The target was the plasmid stabilization protein from Mucilaginibacter.

Target sequence: MAKEVILMPLALANYETIIEYLLSDWNEKVTNDFIKRFNQVCNFILDSPDIYPYIDKVKRVQRCVLTKHNVIYFVVTPDAVKILTIFDSRQNPEKLLSVF

Starting nanobody, numbered sequentially along its chain: EVQLLESGGGEVQPGGSLRLSCAASGFTFRAYAMSWYRQAPGKQREWVSTIGVDGSTNYAESVKGRFTISRDNAKNTLYLQMSSLRAEDTAVYYCAASPVPPLDRRIRPAGNYFYWGQGTLVTVKP

Co-folded model of the target and the binder:
């Protein structure tokens, strides 16, 4: 059973971009709520990874809705859940193909 | 370019106080968990304290009740207020930044995404 969540480089960049946006266009409270939600959802994935749908069974990529506009794409390995990207669902879905 | 510049170190007598500062630039300061580490001569670098993006704080047992971590997001500055200083507090103190709180041990970036300062020396002398 995986014991940790690892943010891969694209996911970390996505996370930082979201935080910058929330601090700039909203406020500190909204930003902190997002951080709390992100940590919570990562722990939900760790605890029950098998309940999340696959979008690519060959590469074993799964998805989890984080917010209205953000979707987490991840893979599960024996040691970790690896977060590949935190994708803005309003973008062209073909951009996901360049991630996997 | 990311920069973390510590200041406020110096010599102090036992029981004295110092306030360390870390000026940050080149990244979105308020999006990062900020930490203090220290390294005494001939010893491994050790964690001192962390303040999360949500303002939550945690301390090493050796400094609880004596040190206070705080941050000023408007000034992009991290602080460590040290009081009741002891000889064992003598060390180079380092500022560090991470995009997720170090206290959530189950979530971490791949690779080395910790940013480090150059350090400031604190010496506690009789």
């Amino acid at each position: 059973m995986a014991k940790e969540v690892i943010l891969m480089p694209l996911a970390l960049a996505n996370y930082e971009t979201i935080i910058e946006y929330l601090l700039s266009d909203w406020n500190e409270k909204v930003t902190n709520d997002f951080i709390k939600r992100f940590n919570q959802v990562c722990n939900f994935i760790l605890d029950s990874p098998d309940i999340y749908p696959y979008i690519d069974k060959v590469k074993r990529v799964q998805r989890c809705v984080l917010t209205k506009h953000n979707v987490i794409y991840f893979v599960v390995t024996p040691d970790a859940v690896k977060i590949l990207t935190i994708f803005d669902s309003r973008q062209n879905p073909e951009k996901l193909l360049s991630v996997f | 370019e990311v920069q973390l510049l510590e200041s406020g170190g110096g010599e102090v007598q036992p029981g004295g106080s110092l306030r360390l500062s870390c000026a940050a630039s080149g990244f979105t300061f308020r999006a990062y968990a900020m930490s203090w580490y220290r390294q005494a001569p001939g010893k491994q670098r050790e964690w001192v304290s962390t303040i999360g993006v949500d303002g939550s704080t945690n301390y090493a047992e050796s400094v609880k009740g004596r040190f206070t971590i705080s941050r000023d997001n408007a000034k992009n500055t991290l602080y460590l207020q040290m009081s009741s200083l002891r000889a064992e507090d003598t060390a180079v103190y380092y500022c560090a930044a991470s995009p997720v709180p170090p206290l959530d041990r189950r979530i971490r970036p791949a690779g080395n995404y910790f940013y480090w300062g150059q350090g400031t020396l604190v010496t506690v002398k009789p």

All structures and outcomes described here were computational predictions, not laboratory measurements.

The first mutant combined Y32R in the binder's CDR1 loop with V53I in CDR2. Y32 had packed against and hydrogen-bonded to target E16, while V53 touched target I35. The pair was predicted to be advantageous and became the baseline. R32 formed a salt bridge with target E16, and I53 rested on target L23. Charge pairing plausibly helped, although neither change was tested alone.

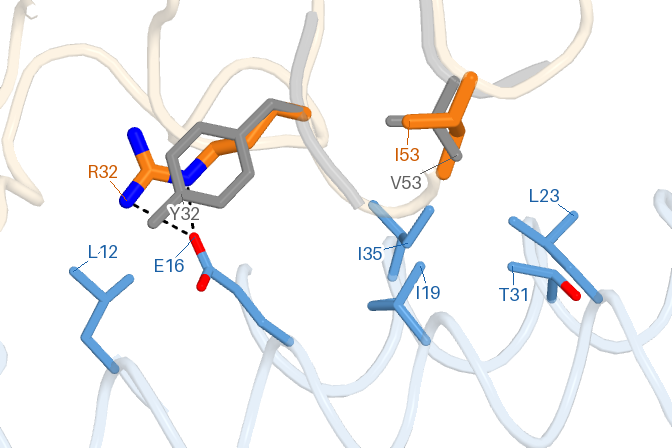
Y32R and V53I near target E16, L23 and I35, with old side chains gray, new ones orange and target residues blue. In every panel, a dashed line is a polar contact in that particular model; the discussion ignores those that don't recur across predictions.

R30Y replaced a CDR1 arginine lying against target L23, and P109K a CDR3 proline that grazed target I6, L7 and L12. Together they were predicted to be severely damaging, and the baseline stood. The binder could not be placed reliably, leaving the cause unknown.

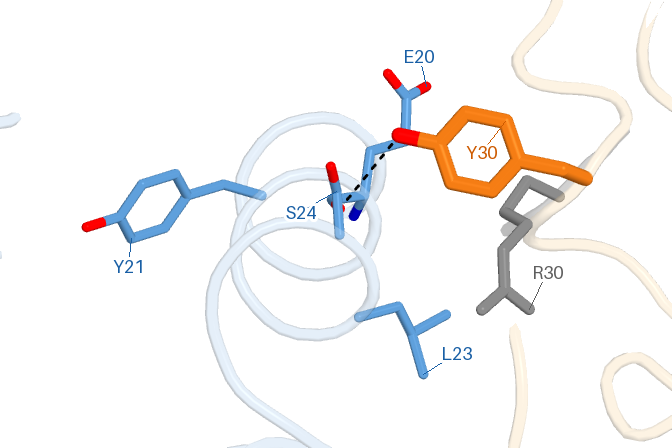
R30Y beside target E20, Y21, L23 and S24.

V100W and P109I altered two lightly engaged CDR3 residues: V100 brushed target Y15 and I19, and P109 target I6, L7 and L12. This mutant was predicted to be damaging and was discarded. Added bulk may have been hard to accommodate, but no trustworthy pose was available to show it.

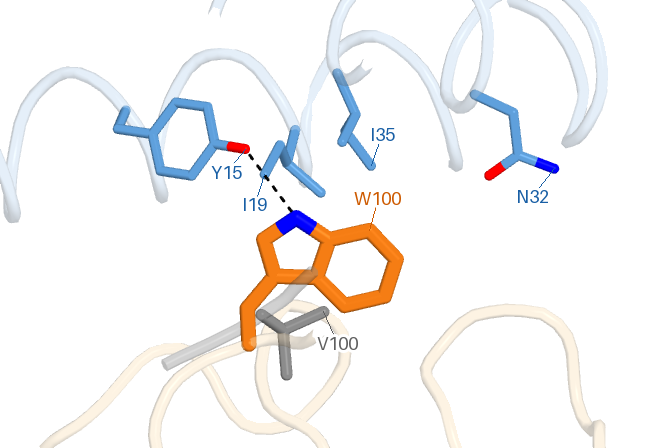
V100W near target Y15, I19, N32 and I35.

T28H changed a CDR1 threonine that packed against target E20. Predicted to be advantageous, it joined the baseline. H28 lay against target E16 and hydrogen-bonded to target T17 and E20, suggesting that its larger polar ring spanned this helix face better than threonine had.

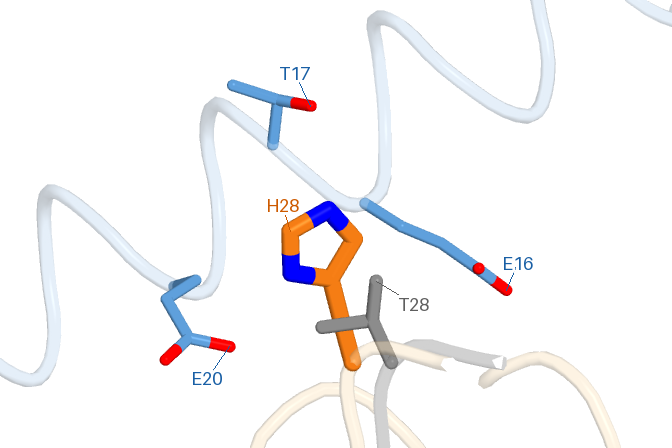
T28H alongside target E16, T17 and E20.

R32K, P99V and R108L came together. R32 had paired with target E16, and P99 touched target L12. In CDR3, R108 packed along target E4 and I6, formed a salt bridge with that glutamate, and made backbone hydrogen bonds with target V5 and L7. The combination was predicted to be strongly damaging and was dropped. K32 and V99 preserved their predecessors' contacts, whereas L108 kept only the backbone bonds, and binder H28 and A31 also lost contacts. Losing R108's side chain was a likely, though unisolated, cause.

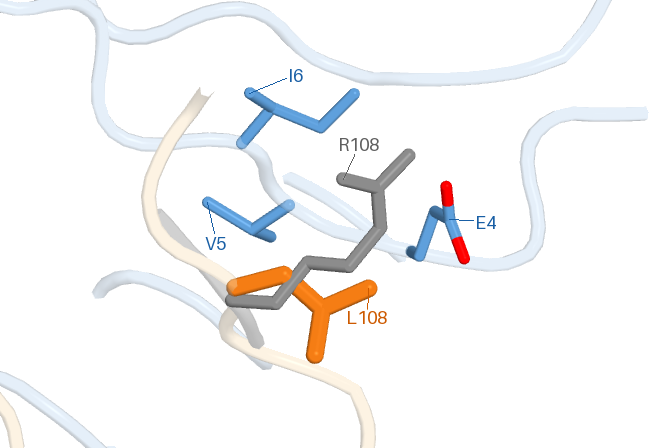
R108L beside target E4, V5 and I6.

I107H put a polar ring where a CDR3 isoleucine had nestled against target V5, N39 and C42. On this baseline the change was predicted to be very damaging, and it was not kept. No dependable pose emerged; perhaps the loop, in this sequence context, could not seat the ring.

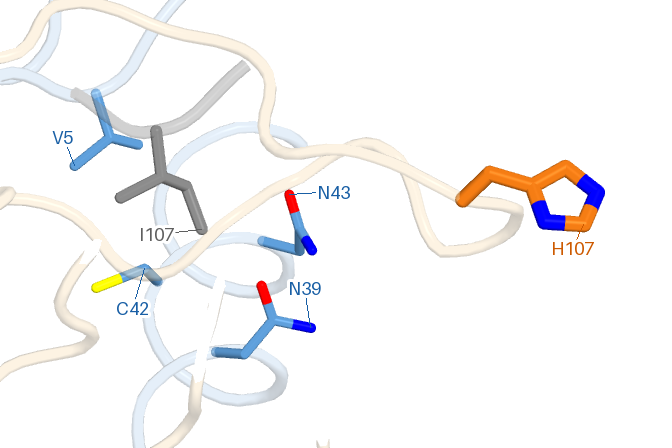
I107H among target V5, N39, C42 and N43.

Another CDR3 mutant carried P102N, D104S and I107N. P102 had skimmed target N39, D104 had hydrogen-bonded to target N43, and I107 had touched target V5, N39 and C42. The predicted effect was severely damaging, so the baseline remained. With the pose uncertain, lost packing could not be distinguished from a lost hydrogen bond or a looser loop.

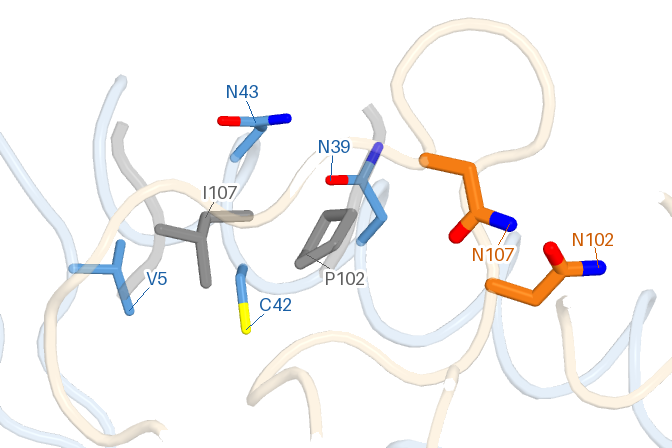
P102N and I107N near target V5, N39, C42 and N43.

P109F replaced the proline that only grazed target I6, L7 and L12. It was predicted to be advantageous and was carried forward. F109 packed against target L7 and L12; binder L103 also gained contact with target K36 and N39, though binder I107 lost target V5. The aromatic ring probably covered the two leucines better than proline. Lysine and isoleucine had been tried here only alongside other changes, preventing a clean comparison.

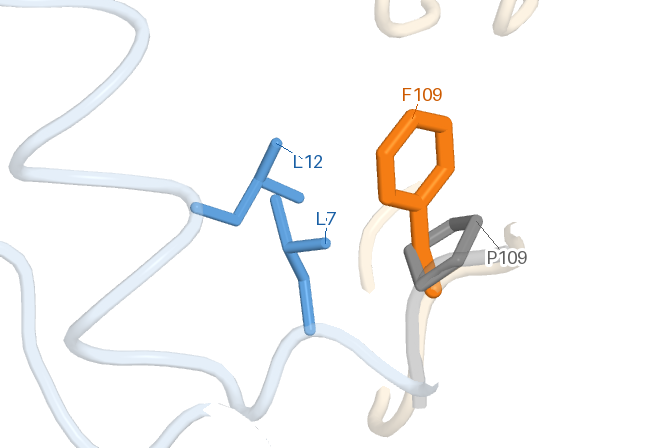
P109F next to target L7 and L12.

H28S, R106P and Y113D followed. H28 had contacted target E16, T17 and E20, and Y113 in CDR3 had brushed target L12. R106, also in CDR3, hydrogen-bonded to target N43 and the V5 backbone, lay against target L46, and formed a salt bridge with target D47. Predicted to be highly damaging, the mutant was set aside. It gave no reliable pose, but proline lacks a backbone NH and could have disrupted pairing with the target strand.

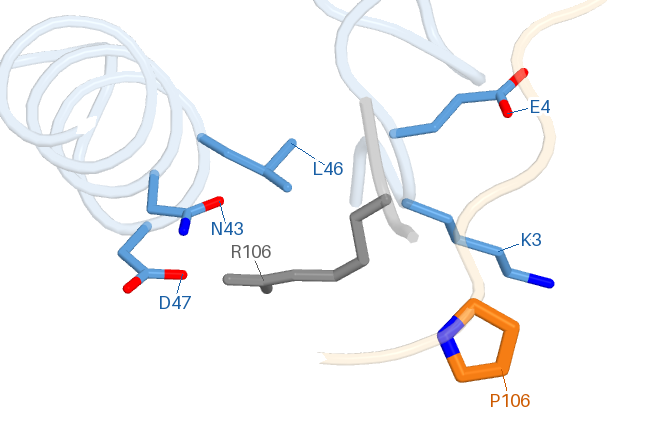
R106P near target E4, N43, L46 and D47.

D104T, A110I and Y113V all lay in CDR3. D104 had hydrogen-bonded to target N43, A110 had touched target M8 and bonded to the target's L7 backbone, and Y113 had grazed target L12. The set was predicted to be tolerated, leaving the baseline unchanged. T104 lost the hydrogen bond, while I110 added packing with target I6 and P9, and V113 settled against target L12. These gains and losses may have cancelled.

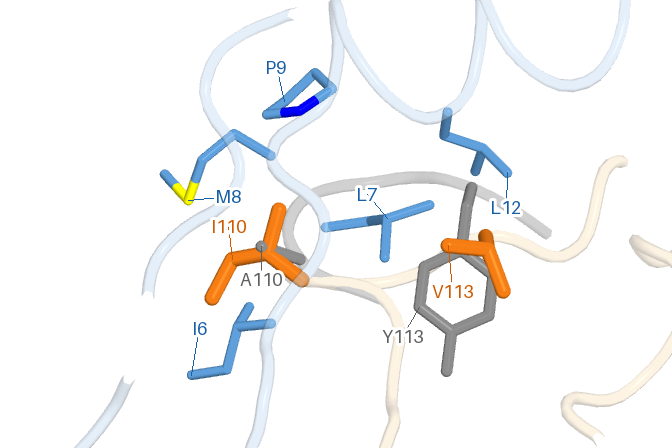
A110I and Y113V beside target I6, M8, P9 and L12.

G111D changed a CDR3 glycine with no lasting target contact. It was predicted to be damaging and was dropped. D111 likewise made no stable contact, and binder I107 and Y113 actually gained packing, so the contacts did not explain the result. The loop may have needed glycine's backbone freedom.

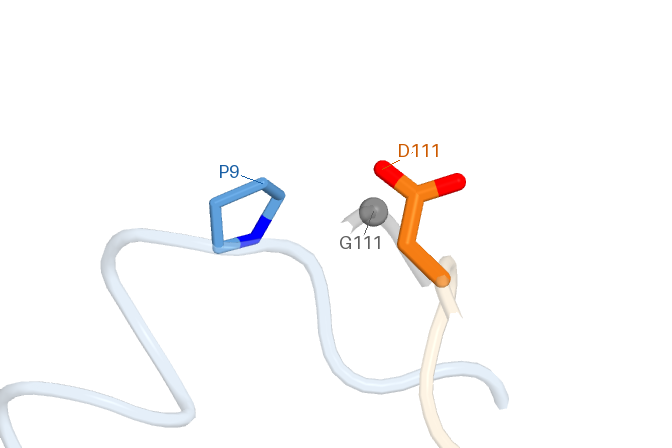
G111D near target P9.

H28K exchanged the histidine that lay along target E16, T17 and E20 and hydrogen-bonded to the latter two. Lysine was predicted to be tolerated, but the baseline retained histidine. K28 packed against target E16 and E20, and its salt bridge to the latter apparently compensated for the lost hydrogen bonds.

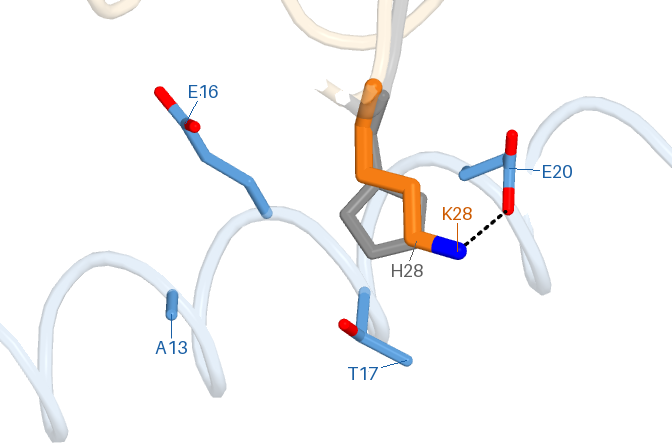
H28K alongside target A13, E16, T17 and E20.

R32G removed the side chain that packed against target E16 and paired with its charge. The removal was predicted to be damaging and was not adopted. G32 had no persistent target contact, supporting the inference that arginine's interaction with the glutamate mattered.

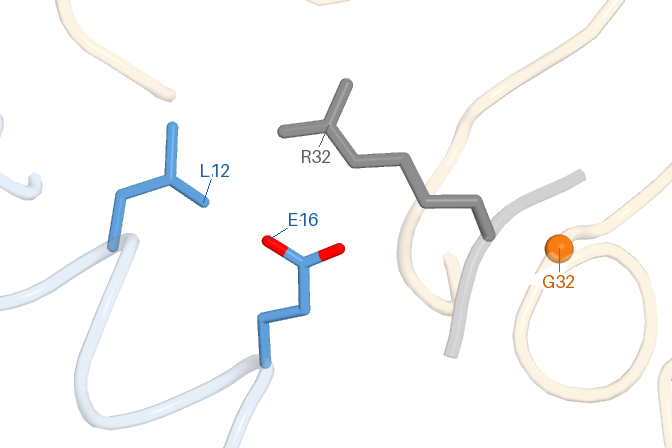
R32G near target L12 and E16.

R32S, R108N and Y113S replaced two arginines, salt-bridged to target E16 and E4 respectively, and a tyrosine that skimmed target L12. The prediction was a damaging effect, and the baseline held. Both bridges vanished and the binder shifted: N108 made backbone bonds with target K3 and V5 instead of V5 and L7, and binder H28 lost its hydrogen bonds. The arginines may have helped hold the binder in register.

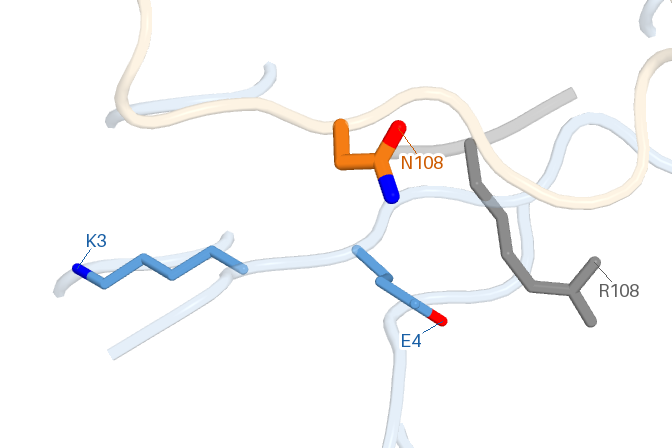
R108N beside target K3 and E4.

A33P was paired with I107H. A33 in CDR1 had no stable target contact, while I107 rested on target N39 and C42. This mutant was predicted to be severely damaging and was discarded. As with I107H alone, the pose was too uncertain to reveal why.

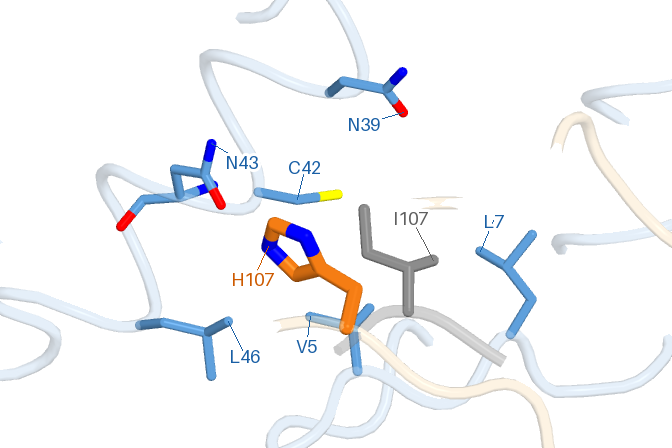
I107H among target V5, N39, C42, N43 and L46.

A33P and I107H were then combined with F114D in CDR3. Of the old residues, only I107 had steadily touched the target, at N39 and C42. The trio was predicted to be advantageous and became the baseline. H107 packed against target V5 and N39 and hydrogen-bonded to target N39 and N43, while P33 and D114 made no lasting contact. Only F114D distinguished this mutant from the preceding one, so it accounted for the reversal in this context. It presumably acted indirectly, perhaps letting CDR3 adopt a shape that suited histidine.

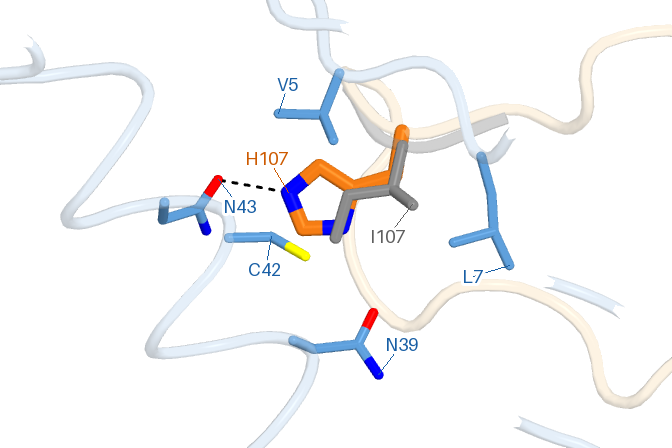
I107H among target V5, L7, N39, C42 and N43.

A31T and R108Y altered a CDR1 alanine tucked against target E16 and I19 and the arginine lying along target E4 and I6. Predicted to be very damaging, the pair was dropped. No reliable pose resulted, leaving crowding at binder position 31 and loss of the salt bridge to target E4 as possible causes.

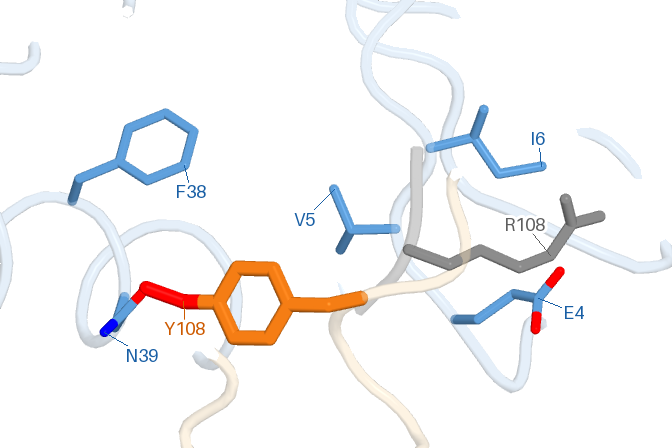
R108Y near target E4, V5 and I6.

R106V and Y113V shortened two side chains. R106 had engaged target V5, N43, L46 and D47, and Y113 now rested on target P9 and L12. The changes were predicted to be strongly damaging, so neither was kept. The placement was uncertain, but loss of arginine seemed the likelier cause, since Y113V had appeared in a tolerated mutant on an earlier baseline.

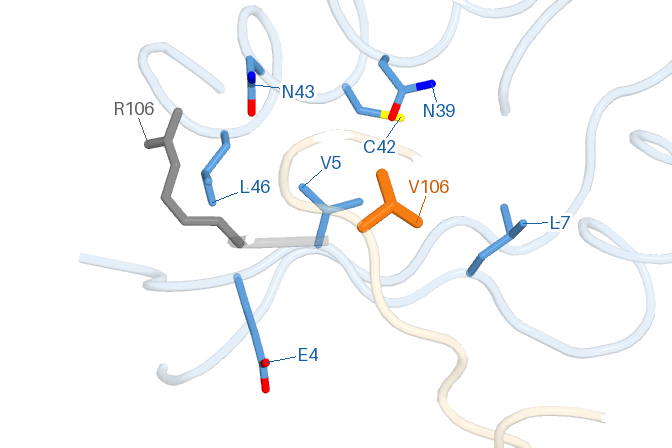
R106V near target V5, N43 and L46.

R106N alone replaced the arginine that contacted target V5, N43, L46 and D47. It was predicted to be severely damaging, and the baseline stayed. N106 kept the backbone bond with target V5 but lost the side-chain hydrogen bond, packing and salt bridge. Asparagine apparently lacked the reach and charge to engage the target helix.

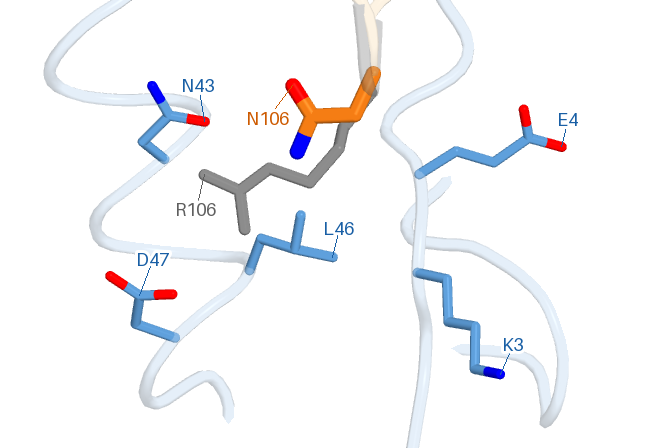
R106N near target E4, N43, L46 and D47.

The best design carried T28H, Y32R, A33P, V53I, I107H, P109F and F114D. Together these were predicted to be highly advantageous over the start, with a confidently modelled interface.

Final sequence: EVQLLESGGGEVQPGGSLRLSCAASGFHFRARPMSWYRQAPGKQREWVSTIGIDGSTNYAESVKGRFTISRDNAKNTLYLQMSSLRAEDTAVYYCAASPVPPLDRRHRFAGNYDYWGQGTLVTVKP

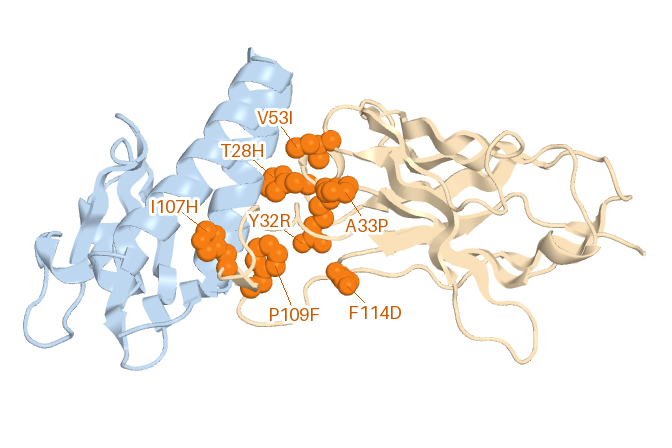
The final complex, with the target pale blue, the binder pale orange and side chains differing from the start as orange spheres.

Overall, the predictions favored a binder whose CDR3 backbone, at positions 106, 108 and 110, paired with the target strand at V5 and L7. The clearest side-chain preference was arginine at binder position 106, reaching target N43, L46 and D47. Arginine at 108, opposite target E4, also appeared important, though it was never changed alone. Phenylalanine suited binder position 109 against the target's leucines, while 107 accepted isoleucine or, alongside A33P and F114D, a hydrogen-bonding histidine.

On the acidic helix bearing target E16 and E20, the predictions favored arginine at binder position 32 and histidine or lysine at 28. They disfavored shortening the salt-bridging arginines, replacing binder G111 with aspartate, and introducing a polar residue at 107 without supporting changes elsewhere in the binder.